# Designing a minibinder for a DM2 domain-containing protein

The target is a DM2 domain-containing protein from Tetrabaena socialis, possibly a single domain of it. Its binding site spans helices and loops, mixing aromatic side chains with positive charges. A 92-residue helical minibinder initially meets it through its first two helices.

Target sequence: MRRSIWEQDTQCAISDQLADFLHISRGTRISRVAVTRLINEYIKARNLRDPQDRYKILPDKGLADLFGATTGVTFFNYQKFLTAHFLSRPTIFQSRTVDR

Starting binder: SIEELMILLRFVKRLRNEVLDMLREGKEEEEIATFLEVSLEGLKELIEDEDRRTLEKVIRALSNFMRELERMGAKRLARIVRDVIEEIEAEM

Folding the sequences together gives this model.
Amino acid sequence: MRRSIWEQDTQCAISDQLADFLHISRGTRISRVAVTRLINEYIKARNLRDPQDRYKILPDKGLADLFGATTGVTFFNYQKFLTAHFLSRPTIFQSRTVDR
Amino acid sequence: SIEELMILLRFVKRLRNEVLDMLREGKEEEEIATFLEVSLEGLKELIEDEDRRTLEKVIRALSNFMRELERMGAKRLARIVRDVIEEIEAEM
Repeated sequence: MRRSIWEQDTQCAISDQLADFLHISRGTRISRVAVTRLINEYIKARNLRDPQDRYKILPDKGLADLFGATTGVTFFNYQKFLTAHFLSRPTIFQSRTVDR
Repeated sequence: SIEELMILLRFVKRLRNEVLDMLREGKEEEEIATFLEVSLEGLKELIEDEDRRTLEKVIRALSNFMRELERMGAKRLARIVRDVIEEIEAEM
């Protein structure tokens, strides 16, 4: 087993829109898990959970613009609205293609 | 509450079904692992303030899922679920 096959936090290029939303520099590479943690923190800090159904998210304007959706958003499904913001394959795939 | 428990158990069931579908479709393990990790981050947010009885039932559902992954030979995915179970147990 190679050491790199055990890496857990694959970092990706992200859209400028996502970088701006997260208040990090454009061109920063970041893992999908780390982005998810930051968005979950945003949801909590802004109290964006439906008070009658904690599973549902009621996006504010900024989050709705990021997702491209305002209704039917849940803690489970919002991941699909982020996919367009991840622009490259994980660094480990790119560096590993030659070594394999 | 009962409603909260039902939401959590439905989350785990849906997560299981999606992961099993990805395995059947032959998706790359890294892609499935990322989906699983991201989804479990959401679960950890939903359980943050739940009582011990609710957490025990969620752990039971996760353990069943973990053992199913082991039986299928998906050892990395099972380890991801096990790590979350241990994280939840550490906070009980």

All structures and binding effects here come from computational prediction, not laboratory measurement. Each mutant is compared with the working design, the best so far. Mutated residues belong to the binder, and their contact partners to the target.

## 1. R14K, E41R

Q: Arg14 packs on target Phe76, and Glu41 forms a salt bridge with target Arg37. Is binding predicted to be better with R14K and E41R?

A: No, worse. The binder shifts, and Lys14 keeps Phe76 while hydrogen-bonding to Tyr55. Arg41 sits beside Arg37, probably replacing attraction with repulsion.

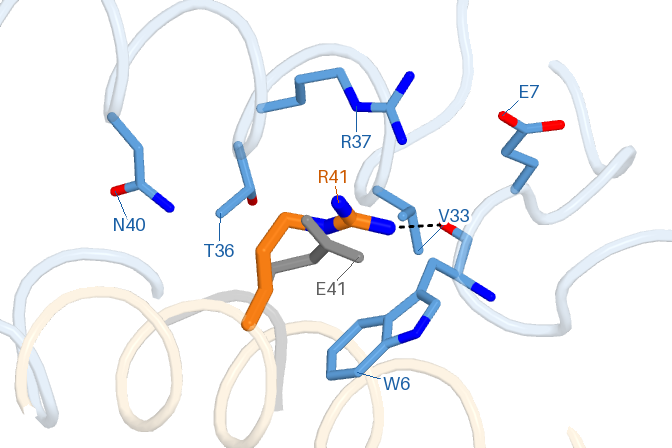
E41R near target Trp6 and Arg37, with the old side chain gray, the new one orange and target residues blue. Dashes in these pictures mark polar contacts in a single prediction; the description keeps to bonds found in a majority of the models.

## 2. E4D, E18A, E41D

Q: Glu4 pairs with target Arg54, Glu18 touches Phe76, and Glu41 pairs with Arg37. Are E4D, E18A and E41D worth keeping?

A: No, predicted binding declines. Both salt bridges survive in a shifted pose, and Asp4 hydrogen-bonds to Tyr55. Ala18 loses contact, so shorter reach may be the cost.

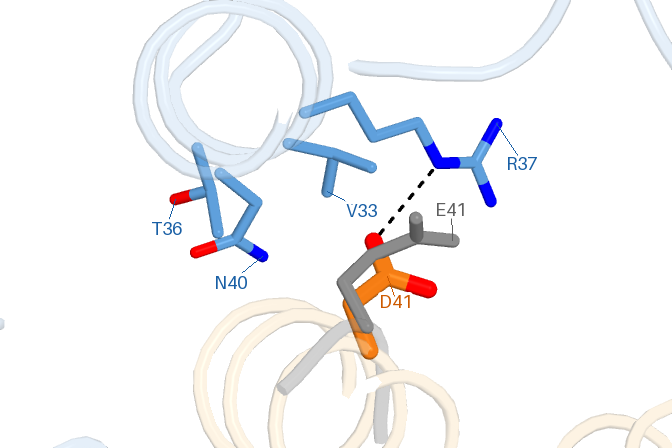
E41D near target Arg37 and Asn40.

## 3. V38Q, E41L, E50K

Q: Val38 nestles among target Arg32, Val33, Thr36 and Gln79, while Glu41 and Glu50 pair with Arg37 and Arg54. Do V38Q, E41L and E50K enhance binding?

A: No, predicted binding is greatly diminished. Gln38 retains only Gln79, Leu41 touches Val33, and Lys50 disengages. Losing both snug packing and salt bridges probably explains it.

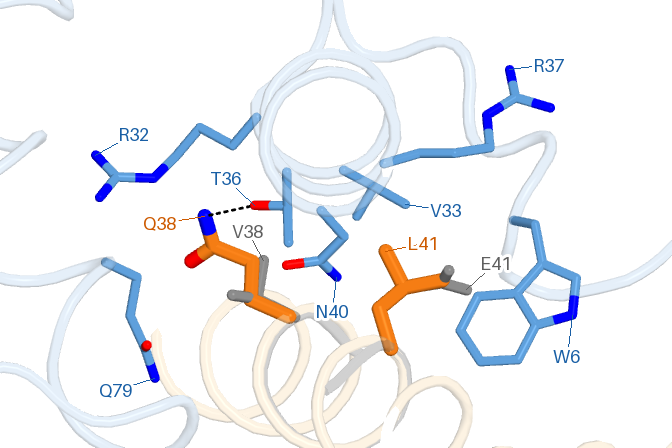
V38Q and E41L near target Val33, Arg37 and Gln79.

## 4. R14K, E30M, V38P

Q: Arg14 touches target Phe76, Glu30 hydrogen-bonds to Thr10, and Val38 packs around Val33. Do R14K, E30M and V38P make the binder less effective?

A: Yes, less effective in the prediction. Lys14 disengages, and Met30 trades the hydrogen bond for packing on Trp6, Asp9 and Ile92. Pro38 keeps valine's partners but, lacking a backbone NH, may strain helix 2.

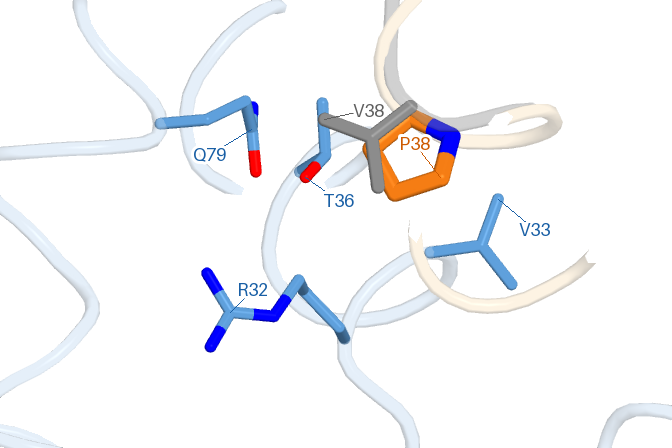
V38P among target Arg32, Val33, Thr36 and Gln79.

## 5. L15M, F35V, E41H

Q: Leu15 grazes target Phe76, Phe35 packs on it, and Glu41 pairs with Arg37. Is the L15M, F35V, E41H mutant a stronger or weaker candidate?

A: Far weaker, the prediction suggests. No reliable arrangement emerges, so contacts cannot explain it. Removing an aromatic ring and a negative charge may both contribute.

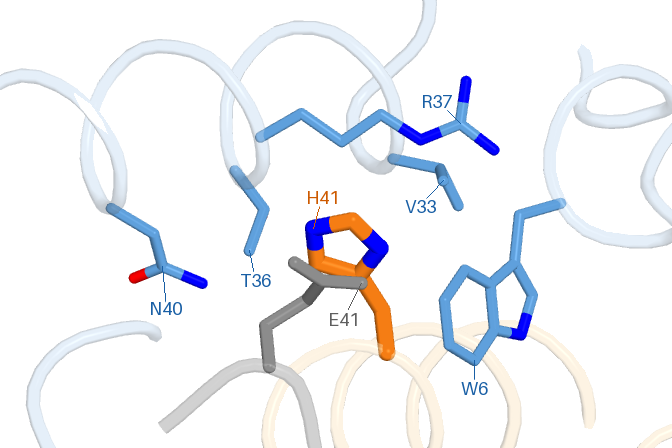
E41H near target Trp6 and Arg37.

## 6. E37L, E50L

Q: Glu37 touches target Val33, and Glu50 pairs with Arg54. Is binding predicted to be better with E37L and E50L?

A: No, about the same, so neither is kept. Leu37 still touches Val33, while Leu50 only brushes Arg54. That salt bridge appears dispensable.

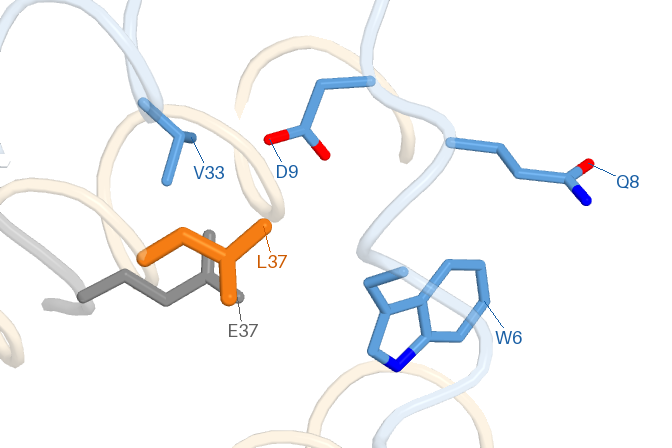
E37L near target Trp6, Asp9 and Val33.

## 7. F11A, E25S

Q: Phe11 lies against target Tyr55 and Phe76, while Glu25 has no steady partner. Would F11A and E25S be worth adopting?

A: No, predicted binding declines sharply. Ala11 reaches only Phe76, Ser25 stays unengaged, and the binder shifts, losing bonds to target Arg54 and Thr10. A methyl group probably covers this aromatic patch poorly.

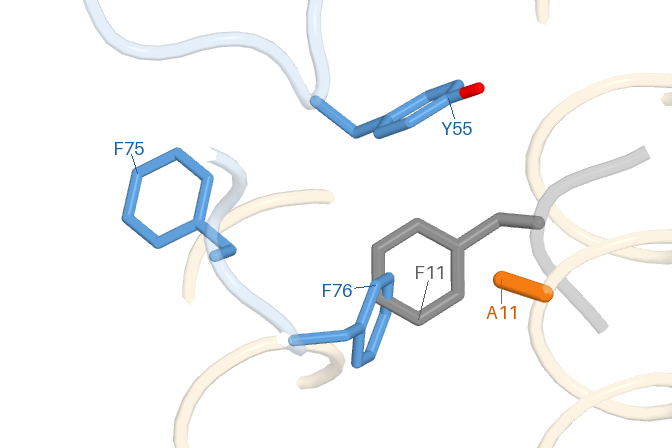
F11A near target Tyr55, Phe75 and Phe76.

## 8. E4Y, V38L, G42W

Q: Glu4 pairs with target Arg54, Val38 packs around Val33, and Gly42 skims Asn40 and Phe75. Is binding enhanced by E4Y, V38L and G42W?

A: No, computed binding is severely diminished. The binder finds no convincing placement. Crowding is plausible, especially where tryptophan replaces a glycine facing the target.

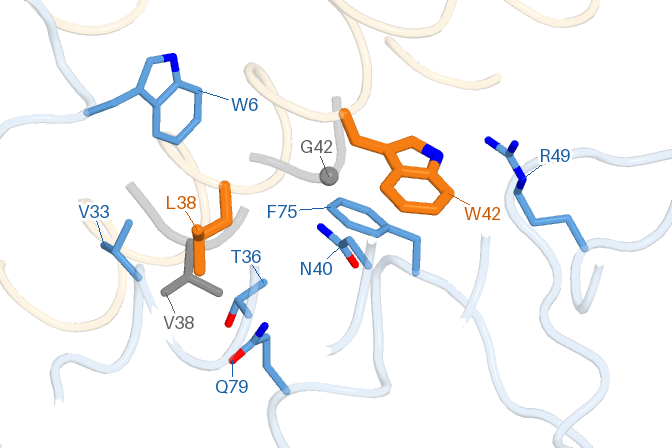
V38L and G42W near target Thr36, Asn40 and Phe75.

## 9. L15I, E45P

Q: Leu15 grazes target Phe76; Glu45 touches Asn40 and Phe75 and pairs with target Lys44. Do L15I and E45P make the binder less effective?

A: Yes, less effective as modelled. Ile15 disengages, and Pro45 keeps the packing but loses the salt bridge. The pose shifts, perhaps because proline disturbs helix 2.

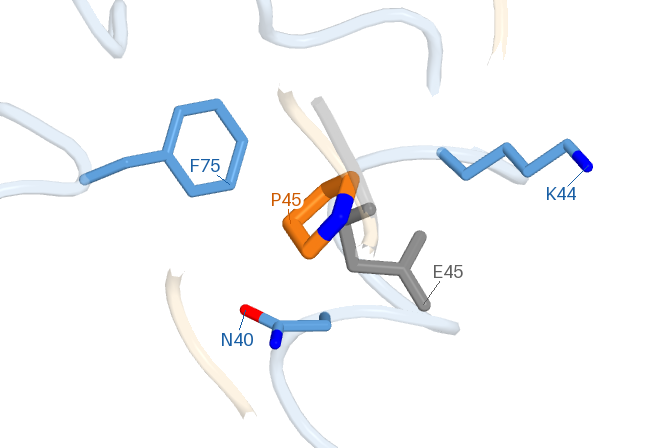
E45P near target Asn40, Lys44 and Phe75.

## 10. E18I, E30K, E41V

Q: Glu18 touches target Phe76, Glu30 hydrogen-bonds to Thr10, and Glu41 pairs with Arg37. Do E18I, E30K and E41V give a stronger or weaker candidate?

A: A much weaker one, by prediction. Ile18 moves to Val98, Lys30 barely reaches Thr10, and Val41 packs on Trp6, Thr36 and Arg37. Removing three acids probably suits this arginine-rich target poorly.

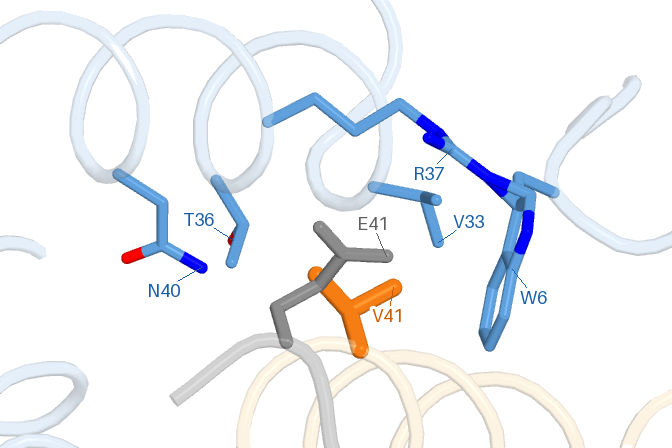
E41V near target Trp6, Thr36 and Arg37.

## 11. E3R, K44L

Q: Glu3 has no steady partner, and the binder's Lys44 lies near target Arg37. Is binding predicted to be better with E3R and K44L?

A: Yes, better, and both enter the working design. Arg3 pairs with target Asp53, and Leu44 packs on Arg2. The binder shifts, giving up its salt bridges to target Arg54 but gaining packing on Trp6 and a bridge from Glu41 to Arg2. The new charge pair and relieved repulsion may both help.

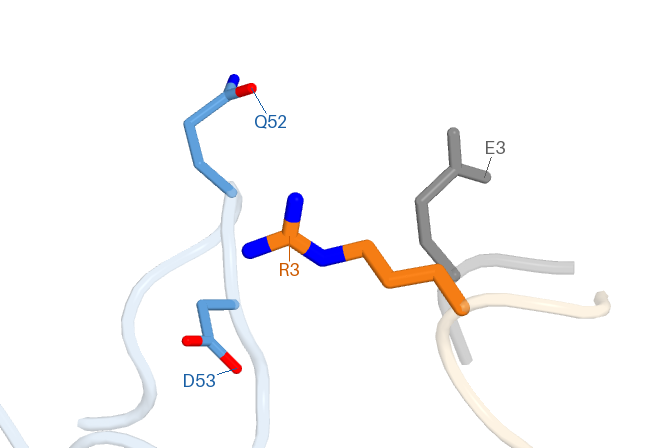
E3R near target Gln52 and Asp53.

## 12. E18Q, L40V, D83E

Q: Glu18 touches target Phe76, Leu40 packs on Trp6, and Asp83 grazes Ile5. Are E18Q, L40V and D83E worth keeping?

A: No, predicted binding declines steeply. Gln18 hydrogen-bonds to Thr97's backbone, Val40 retains Trp6, and Glu83 stays marginal. Bonds to target Asp53 and Thr10 vanish, but the contacts single out no mutation.

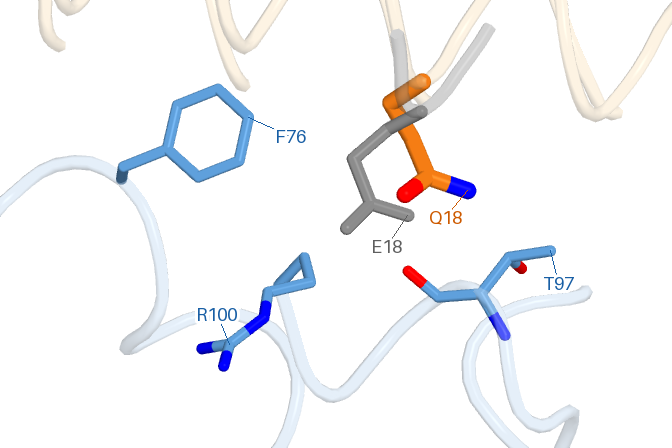
E18Q near target Phe76, Thr97 and Arg100.

## 13. E18R, E87D

Q: Glu18 touches target Phe76, and Glu87 packs on Ile5. Is binding enhanced by E18R and E87D?

A: No, it is greatly diminished in the prediction. Arg18 has no steady partner, and the shorter Asp87 leaves Ile5. Lost packing and added positive charge are both plausible causes.

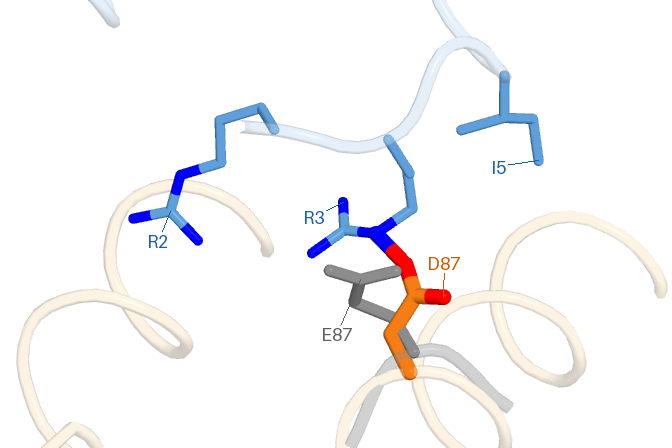
E87D near target Arg2, Arg3 and Ile5.

## 14. V38T, V84F

Q: Val38 packs around target Val33 and Thr36, and Val84 touches Trp6. Do V38T and V84F make the binder less effective?

A: Yes, far less effective as computed. Thr38 loses Thr36, while Phe84 still meets Trp6. The small contact changes explain little, though a sheltered hydroxyl or an oversized ring could be costly.

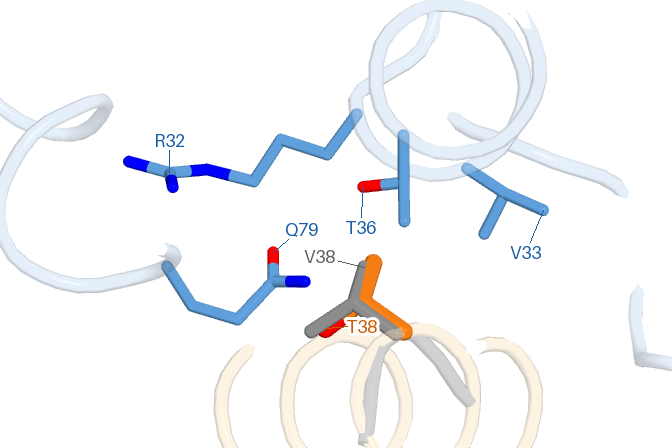
V38T among target Arg32, Val33, Thr36 and Gln79.

## 15. L15A, E41Q, E87D

Q: Leu15 now packs on target Phe76, Glu41 bonds with Arg2, Arg37 and Trp6, and Glu87 touches Ile5. Do L15A, E41Q and E87D give a stronger or weaker candidate?

A: Weaker, according to the prediction. Ala15 and Asp87 withdraw from their partners. Gln41 hydrogen-bonds to the target's backbone, probably a poor substitute for two salt bridges.

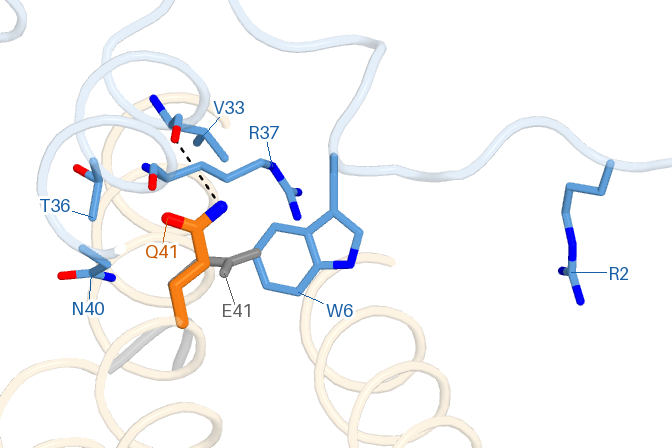
E41Q near target Arg2, Trp6 and Arg37.

## 16. R14K, E41M, E45D

Q: Arg14 contacts target Tyr55 and Phe76, Glu41 pairs with Arg2 and Arg37, and Glu45 pairs with target Arg2 and Lys44 while touching Phe75. Is binding predicted to be better with R14K, E41M and E45D?

A: No, worse. Lys14 preserves its contacts, but Met41 offers only packing and Asp45 merely brushes Asn40 and Arg49. Lost salt bridges and lost coverage of Phe75 probably contribute.

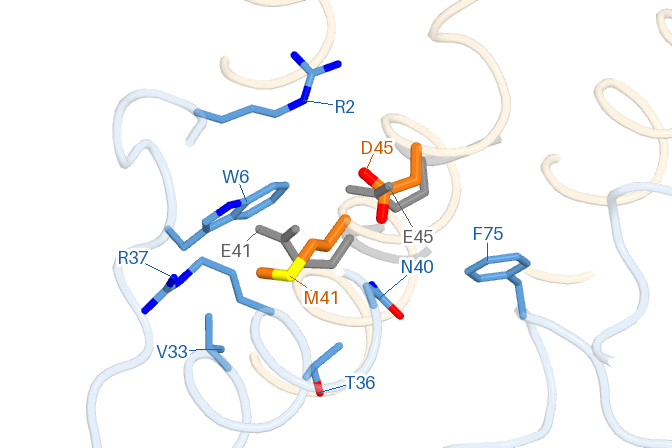
E41M and E45D near target Arg2, Arg37 and Phe75.

## 17. E18K, F35L, R76D

Q: Glu18 touches target Phe76, Phe35 now only grazes it, and the binder's Arg76 has no steady partner. Would E18K, F35L and R76D be worth adopting?

A: No, predicted binding declines heavily. None of the new side chains holds a contact, and the binder's Glu45 loses target Arg2. Another charge reversal at position 18 may matter, but is not isolated.

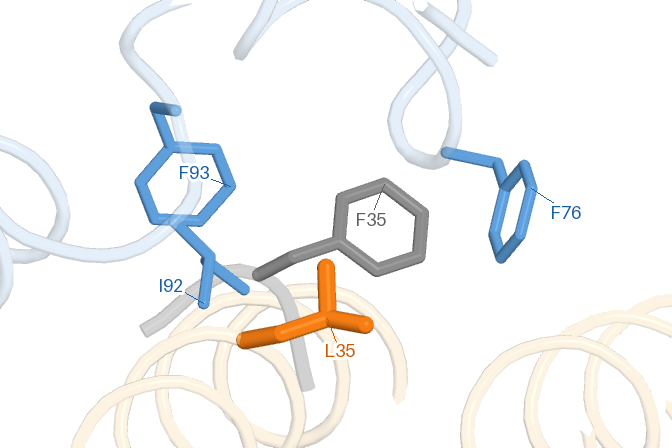
F35L near target Phe76, Ile92 and Phe93.

## 18. E4D, F35Y, E45F

Q: Glu4 grazes target Arg54, and Phe35 grazes Phe76. Glu45 pairs with target Arg2 and Lys44 and touches Asn40 and Phe75. Is binding enhanced by E4D, F35Y and E45F?

A: Yes, predicted binding is enhanced, and all three are kept. Asp4 hydrogen-bonds to Tyr55, Tyr35 packs on Ile92 and Phe93, and Phe45 lies against Asn40, Lys44 and Phe75. Aromatic packing may outweigh the lost salt bridges, including the one to target Asp53. E4D also appears in losing mutant 2, so its own value is unclear.

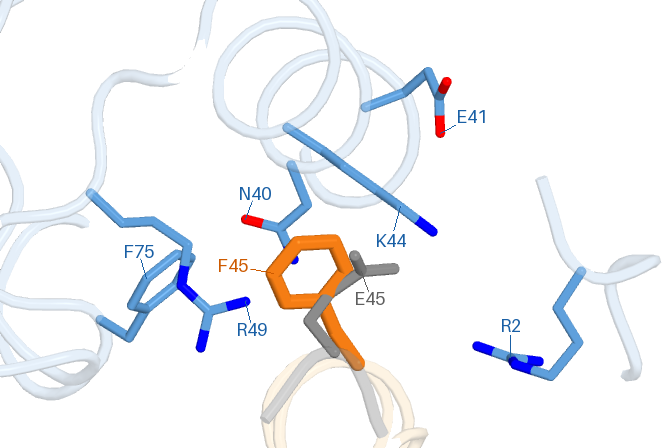
E45F near target Asn40, Lys44 and Phe75.

## What the target wants

The best design is mutant 18, carrying E3R, E4D, F35Y, K44L and E45F. It is predicted to bind far better than the start, with a confidently modelled interface.

Final binder: SIRDLMILLRFVKRLRNEVLDMLREGKEEEEIATYLEVSLEGLLFLIEDEDRRTLEKVIRALSNFMRELERMGAKRLARIVRDVIEEIEAEM

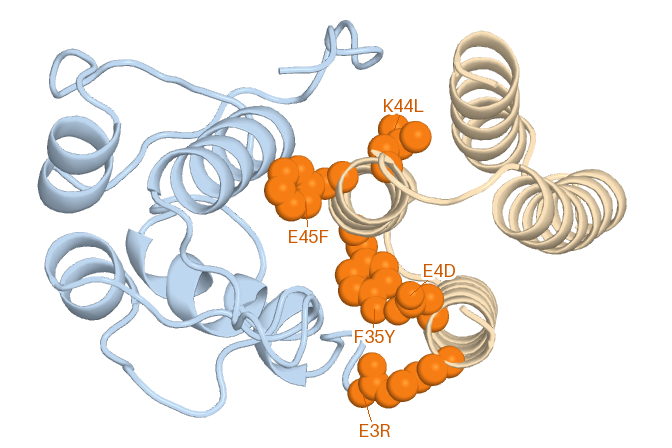
The final complex, with the target pale blue, the binder pale orange and changed side chains as orange spheres.

The predictions favor hydrophobic cover for the target's aromatic residues. The binder's Ile7, Phe11, Phe45 and Leu46 cover target Tyr55, Phe75 and Phe76, and its Tyr35 meets target Ile92 and Phe93. Its Leu40, Ile80 and Val84 pack on target Trp6, while compact, nonpolar Val38 fits beside target Val33.

They also favor glutamate at binder position 41, between target Arg2 and Arg37, with an uncharged residue at 44. The binder's Glu18 ends up paired with target Arg96, and its Glu30 hydrogen-bonds to target Thr10.

The changes to avoid appear to be replacing Glu18, Val38 or Glu41, shrinking Phe11, adding bulk at Gly42 and putting proline in helix 2. Because every mutant combines mutations, these preferences remain inferences.